# Editing a minibinder against Plasmodium falciparum thioredoxin 2

The target is thioredoxin 2 from the malaria parasite Plasmodium falciparum. Its binding site combines hydrophobic strand residues with helices and loops bearing aromatic, polar and positively charged side chains.

Target sequence: TKEVTSTNDDPLTPLNRFDKYYLRMFKKVPRLQQNGSNIINGVNMKNTVIVLYFFAKWCQACTMQSTEMDKLQKYYGKRIYLLKVDLDKNESLARKFSVKSLPTIILLKNKTMLARKDHFVSSNDLIALIKKHL

Starting binder, 65 residues: QPLLSPEALEILREQARDNGVEDVEEFVREADEAVNDPEAAFEVFRKHVPKISPDFYILYYLLSP

This is the structural model for those sequences.
């Protein structure tokens, strides 16, 4: 089992690789506070700009956009979280965000949409947009 | 009554299946119950998700009120 008491893990089952990853990750994450701080794997979700990037294999412009997203991630490091979403594998999530064309990039902070781009956008333009909200 | 919307629950079910959760409905019920308690929510993920991806947990965070 993945935990001491789950389906194939009983209290005496030795930790597997996933259990060790969980314990390392859990021990490194500070206790979350009810007043709005949420931290997972070193990311403070309320203070970090979450960048949703919707793409698909059939999307011609997405090859170029993915390069720009890599530059964006390199520029901001841990100050952003880049969440790459394959449209073909995530239709319900794409529907929730009303994704009608690709690439689509959505900037969120503390669950508030800061900006939305429904077409190719350069890393320099994204850097400037994010800078306004950091 | 669930705290997450029907749309959010549907997304959560899909994500759970994609991340290898065995008992999807139990996970979803427990994750919904824990939506206002981040420490409890993380323990629900640890119990049910074989390897917690930050993507999956952050999506859950974005789905919560």
């Amino acid at each position: 089992t993945k935990e001491v008491t789950s389906t194939n893990d009983d209290p005496l089952t030795p930790l597997n690789r996933f259990d060790k990853y969980y314990l390392r990750m859990f021990k490194k994450v500070p206790r979350l506070q009810q007043n709005g701080s949420n931290i997972i794997n070193g990311v403070n979700m309320k203070n970090t700009v979450i960048v949703l990037y919707f793409f698909a294999k059939w999307c011609q412009a997405c090859t170029m956009q993915s390069t720009e997203m890599d530059k964006l991630q390199k520029y901001y490091g841990k100050r952003i979280y880049l969440l790459k979403v394959d449209l073909d594998k995530n239709e319900s999530l794409a529907r929730k965000f009303s994704v009608k064309s690709l690439p689509t990039i959505i900037l969120l902070k503390n669950k508030t949409m800061l900006a939305r781009k429904d077409h190719f956008v350069s890393s320099n333009d994204l850097i400037a947009l994010i800078k306004k909200h950091l | 009554q669930p705290l997450l919307s029907p749309e959010a629950l549907e997304i959560l079910r899909e994500q759970a299946r994609d991340n290898g959760v065995e008992d999807v409905e139990e996970f979803v019920r427990e994750a919904d119950e824990a939506v206002n308690d981040p420490e409890a929510a993380f323990e629900v993920f640890r119990k049910h998700v074989p390897k917690i991806s930050p993507d999956f947990y952050i999506l859950y965070y974005l789905l919560s009120p």

All structures and binding outcomes here are computed, and none comes from an experiment. Each variant is made from, and compared with, the best design so far, called the parent. Edited residues always belong to the binder.

## 1. Ile11 to Asn, Glu43 to Phe

Q: What happens when helix 1 gains an amide and helix 3 an aromatic ring?

A: Predicted affinity decreases sharply. Ile11 rests against target Ser92, Leu93 and Lys96, whereas Asn11 hydrogen-bonds nearby in a shifted pose and leaves target Lys96. Position 43 makes no lasting contact either way. Lost hydrophobic packing is a plausible cause, though the edits are not separated.

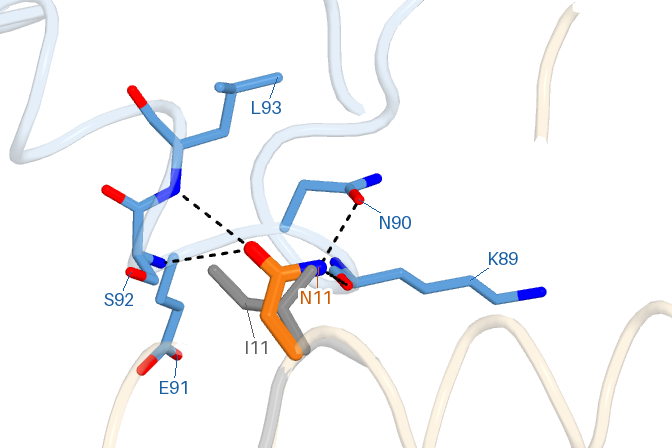
Ile11 to Asn beside target Lys89 to Leu93, with the old side chain gray, the new one orange and target residues blue. Throughout, dashed lines are the polar contacts of just the one model drawn; only those that persist from model to model count as bonds in the text.

## 2. Ser64 to Leu

Q: How does a hydrophobic side chain fare in the binder's tail?

A: Predicted binding is weaker. Leu64 keeps the backbone hydrogen bond to target Lys111 and reaches target Pro14 and Phe18. However, the binder moves, and its Pro54 and Tyr57 lose packing, which may outweigh the gain.

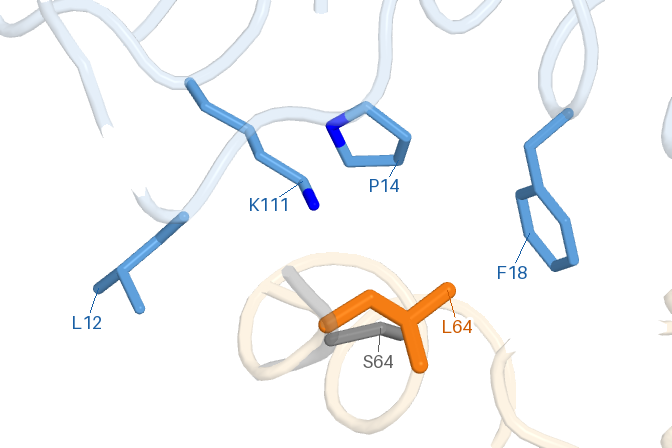
Ser64 to Leu with target Pro14, Phe18 and Lys111.

## 3. Glu14 to Ser, Ile52 to Tyr

Q: What about shortening a helix 1 residue and enlarging one in the loop before helix 4?

A: The pair is predicted to diminish binding. Ser14 lacks glutamate's hydrogen bond to target Ser92. Ile52 only grazes target Tyr22 and Met25, while Tyr52 bonds to the backbone of target Asn41. Some helix 4 packing also disappears, and neither edit can be blamed alone.

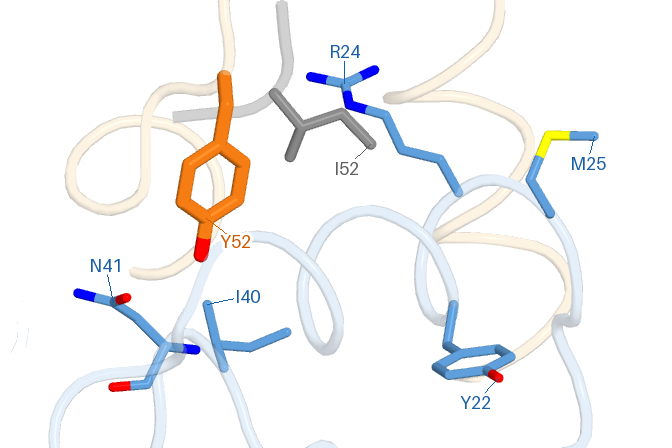
Ile52 to Tyr with target Tyr22, Met25 and Asn41.

## 4. Gln15 to Tyr, Asp55 to Glu

Q: What follows from a ring in helix 1 and a longer acid in helix 4?

A: Predicted binding is much weaker. Tyr15 retains the hydrogen bond to target Asn90 and adds packing. Glu55, however, gives up aspartate's hydrogen bonds and packing with target Tyr81, suggesting that the longer acid fits poorly.

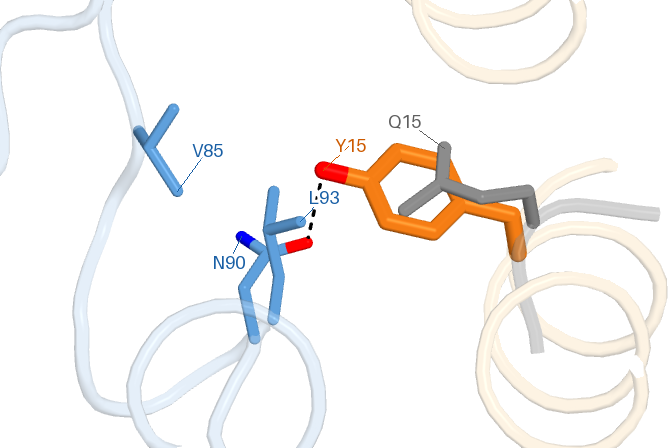
Gln15 to Tyr with target Val85, Asn90 and Leu93.

## 5. Val49 to Ser, Asp55 to Glu

Q: What if that acid comes with a polar loop residue instead?

A: Predicted affinity decreases. Ser49 bonds to target Asn16, where valine has no stable partner. Glu55 forms a salt bridge with target Arg17 but again abandons target Tyr81. The repeated loss points toward aspartate, although this edit is never tested alone.

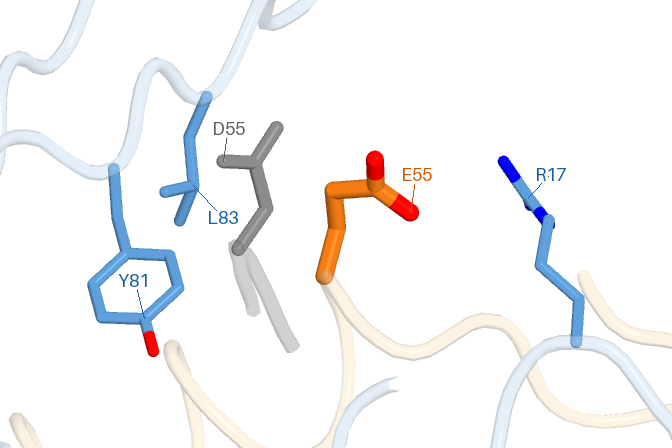
Asp55 to Glu with target Arg17, Tyr81 and Leu83.

## 6. Tyr57 to Val, Ser64 to Leu

Q: How does the tail leucine combine with a smaller helix 4 residue?

A: Predicted affinity increases, and both edits enter the parent. Tyr57 lies against target Ile40 and Met45, while Val57 meets target Phe26 and Ile40. Position 64 keeps its backbone bond. In the shifted pose, binder Glu14 reaches the backbone of target Glu91 and Ser92. Since Leu64 alone is unfavorable, the benefit presumably comes from valine or the combination.

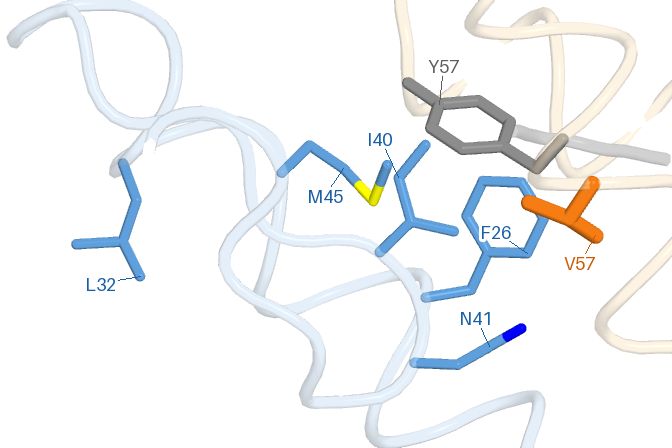
Tyr57 to Val with target Phe26, Ile40 and Met45.

## 7. Asp18 to Asn

Q: What does exchanging this helix 1 acid for its amide do?

A: It is predicted to boost binding and is carried forward. Asp18 scarcely reaches target Lys89 and Asn90, whereas Asn18 hydrogen-bonds to both. An amide can donate a hydrogen bond to a backbone carbonyl, which charged aspartate cannot, and this probably explains the new bond to the target's Lys89 backbone.

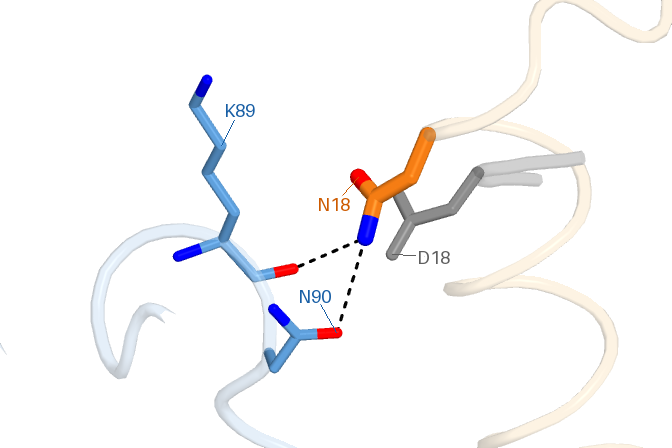
Asp18 to Asn with target Lys89 and Asn90.

## 8. Phe42 to Lys, Leu64 to Ser

Q: What if helix 3 takes a positive charge and the tail regains serine?

A: Predicted binding is about the same, so the parent stays. Phe42 nestles among target Asp19, Tyr22, Leu23 and Phe26. Lys42 keeps only target Leu23 of these and bonds to the backbone of target Lys2, despite their like charges. Ser64 adds a bond to target Gln33. Gains may offset losses in the altered pose.

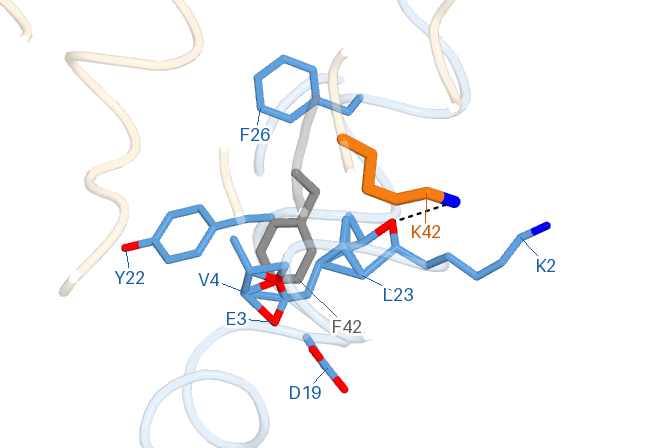
Phe42 to Lys with target Lys2, Tyr22, Leu23 and Phe26.

## 9. Glu14 to Gln

Q: How does an acid-to-amide edit fare one turn earlier than position 18?

A: Predicted affinity decreases slightly. Glu14 bonds to the backbone of target Glu91, Ser92 and Leu93. Gln14 rearranges this network and drops target Leu93. A carboxylate may suit these backbone groups a little better than a similarly sized amide.

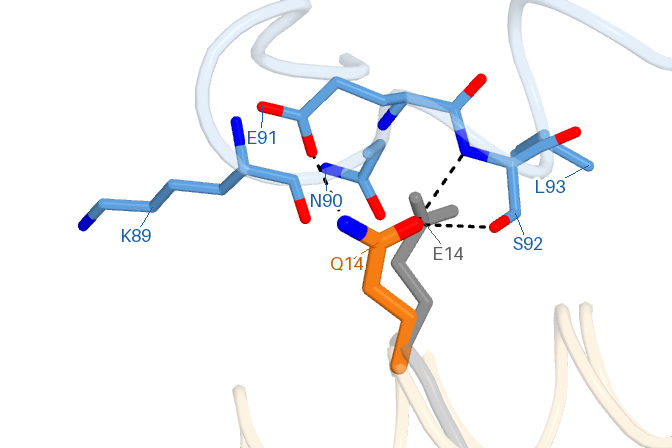
Glu14 to Gln beside target Lys89 to Leu93.

## 10. Leu59 to Ile

Q: Does moving a side-chain branch in helix 4 matter?

A: Predicted binding is slightly stronger, and Ile59 joins the parent. Both isomers touch target Leu83 and Leu93. The pose adjusts and binder Leu63 meets target Lys96, so the new shape may seat the helix better.

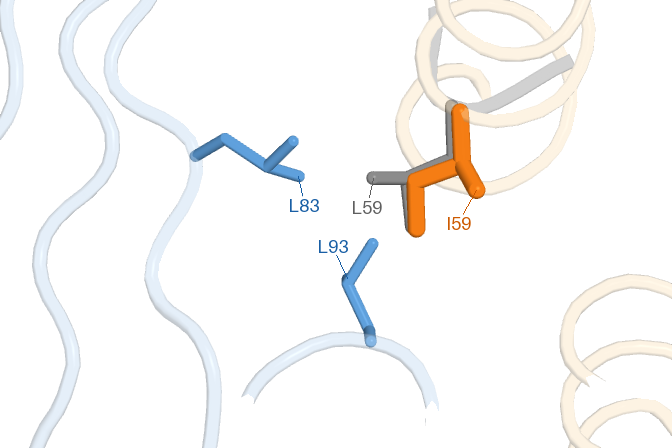
Leu59 to Ile with target Leu83 and Leu93.

## 11. Ile11 to Thr, Pro54 to Ile

Q: What comes of adding a hydroxyl to helix 1 and replacing helix 4's proline?

A: Predicted affinity holds roughly steady, and neither edit is kept. Thr11 loses target Lys96 but bonds to target Ser92 and still touches target Leu93, perhaps through its methyl group. Ile54 preserves proline's packing against target Tyr22 and Tyr81 and adds a backbone bond to the former.

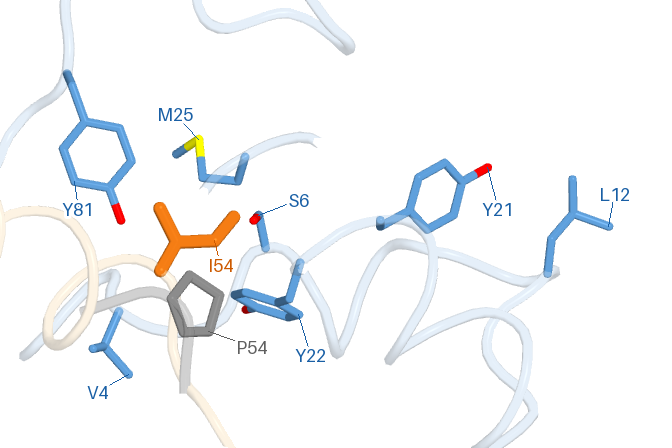
Pro54 to Ile with target Tyr22, Met25 and Tyr81.

## 12. Glu10 to Gln

Q: What is the effect of neutralizing this helix 1 residue?

A: Predicted binding is essentially unchanged, and the parent stands. Both side chains merely brush target Ser92, so there seems little to gain or lose locally.

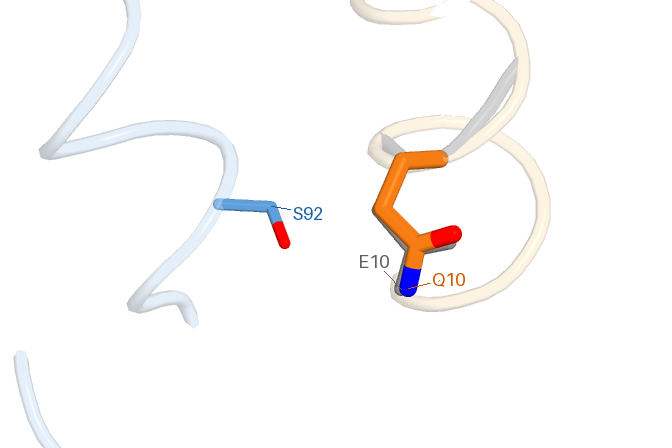
Glu10 to Gln with target Ser92.

## 13. Glu14 to Thr

Q: How does a short, branched residue do at this helix 1 position?

A: Predicted affinity hardly moves, and Glu14 stays. Thr14 forfeits glutamate's hydrogen bonds and only skims target Lys89 and Ser92. The local contacts do not explain why threonine is tolerated when glutamine costs a little, but the network appears dispensable.

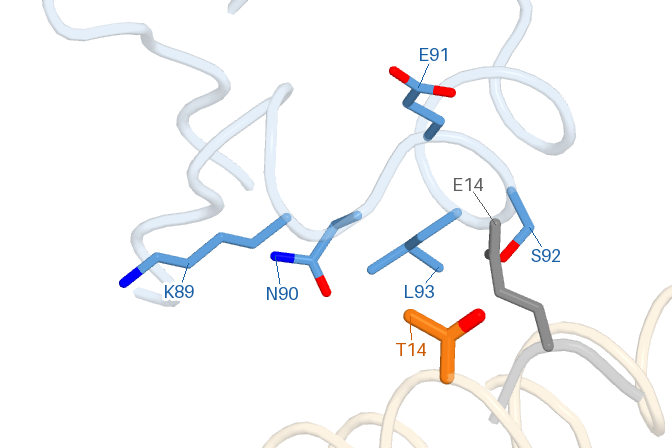
Glu14 to Thr beside target Lys89 to Leu93.

## 14. Val57 to Leu

Q: What does a larger aliphatic residue do here in helix 4?

A: Predicted binding is similar, leaving the parent in place. Val57 now sits against target Tyr22, Met25 and Phe26. Leu57 loses the methionine but keeps both rings, which may be enough.

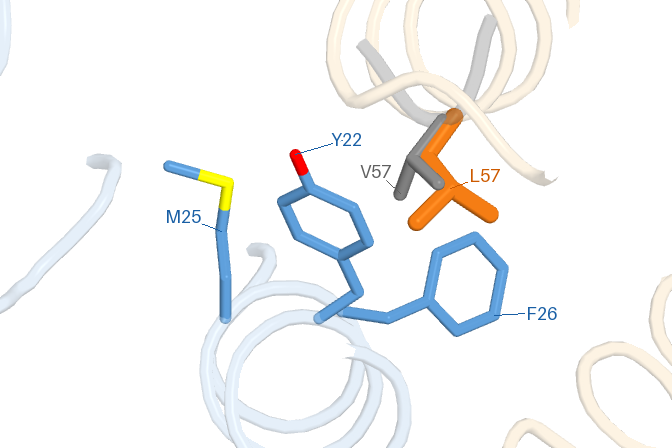
Val57 to Leu with target Tyr22, Met25 and Phe26.

## 15. Ile58 to Val

Q: And what if the neighboring residue loses a carbon?

A: There is no appreciable change in predicted affinity, so Ile58 remains. Valine no longer reaches target Met25 but still covers target Met45, Ile50 and Tyr81. This hydrophobic patch apparently accepts either size.

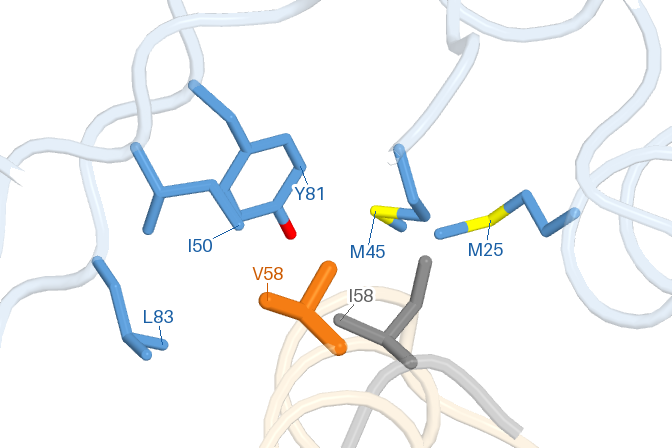
Ile58 to Val with target Met25, Met45, Ile50 and Tyr81.

## 16. Ile11 to Asp, Val57 to Phe

Q: How do an acid in helix 1 and a ring in helix 4 fare together?

A: They are predicted to diminish binding greatly. Asp11 replaces packing against target Leu93 and Lys96 with hydrogen bonds, and binder Glu7 loses its salt bridge to target Lys96. Phe57 keeps target Phe26 but trades target Tyr22 and Met25 for Ile40. As in variant 1, stripping water from a strongly polar residue 11 may be costly, though Phe57 could contribute.

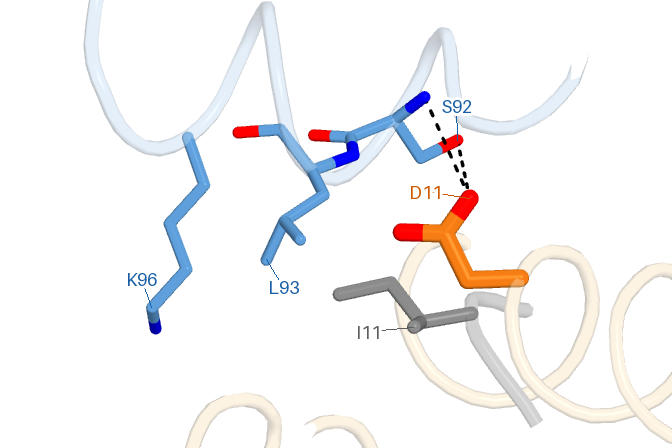
Ile11 to Asp with target Ser92, Leu93 and Lys96.

## 17. Val57 to Tyr, Leu64 to Ser

Q: What happens when these helix 4 and tail positions return to their starting residues?

A: Predicted binding stays about level, and the parent is retained. In a shifted pose, Tyr57 leaves target Met25 and Phe26 but hydrogen-bonds to target Tyr22 and Asn38. Ser64 adds a bond to target Lys111. The advantage in variant 6 therefore seems to depend on the surrounding sequence.

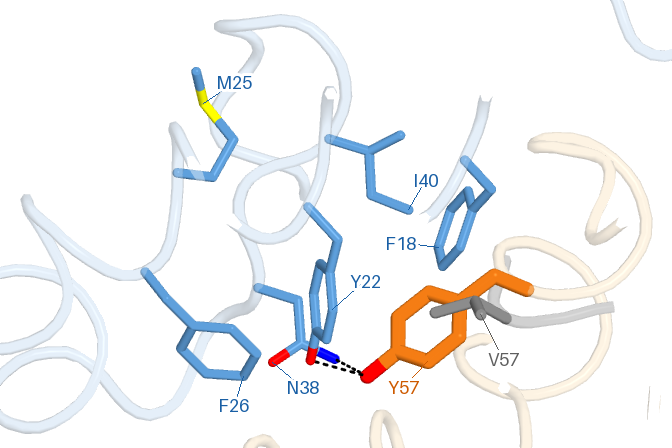
Val57 to Tyr with target Phe18, Tyr22, Phe26, Asn38 and Ile40.

## 18. Leu64 to Ser

Q: What does restoring the tail serine do by itself?

A: Predicted affinity is much the same, and Leu64 stays. Both residues bond through their backbone to target Lys111. Serine adds another bond there and touches target Ile39, while binder Glu7 loses its salt bridge. This side chain seems to matter little in this parent.

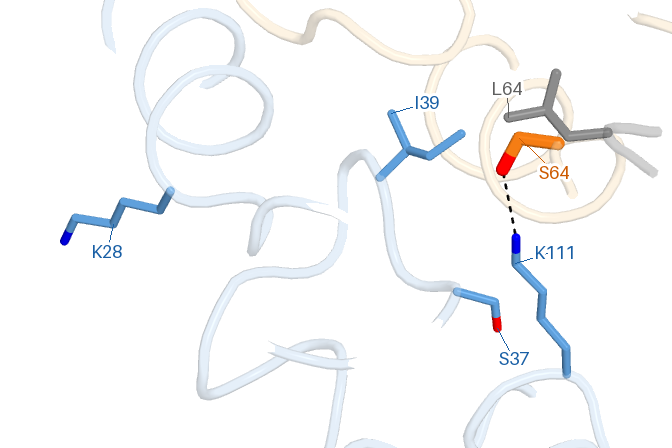
Leu64 to Ser with target Ile39 and Lys111.

## What the predictions favor

The best design is variant 10: QPLLSPEALEILREQARNNGVEDVEEFVREADEAVNDPEAAFEVFRKHVPKISPDFVIIYYLLLP

It carries Asp18 to Asn, Tyr57 to Val, Leu59 to Ile and Ser64 to Leu, and its predicted binding is much stronger than the starting binder's, with a confidently modelled interface.

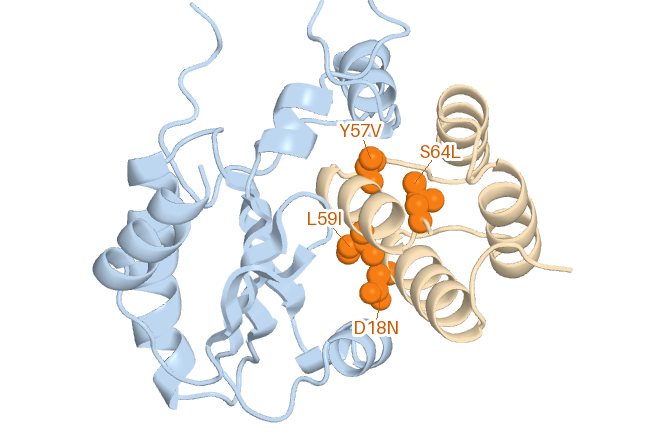
The final complex, with the target pale blue, the binder pale orange and side chains that differ from the start as orange spheres.

The predictions favor a hydrophobic face on binder helix 4. Its Val57 meets target Tyr22 and Phe26, its Ile58 covers target Met45, Ile50 and Tyr81, and its Ile59 touches target Leu83 and Leu93. Modest size changes are tolerated at binder positions 57 and 58, and isoleucine is slightly preferred to leucine at 59.

On binder helix 1, they favor some nonpolar surface at position 11, facing target Leu93, and an amide at 18, facing target Lys89 and Asn90. Binder positions 10, 14, 42 and 64 allow some substitutions, depending on context.

The edits to avoid, though seen only in pairs, are Ile11 to Asn or Asp, and Asp55 to Glu, which gives up the short acid's hydrogen bonds to target Tyr81.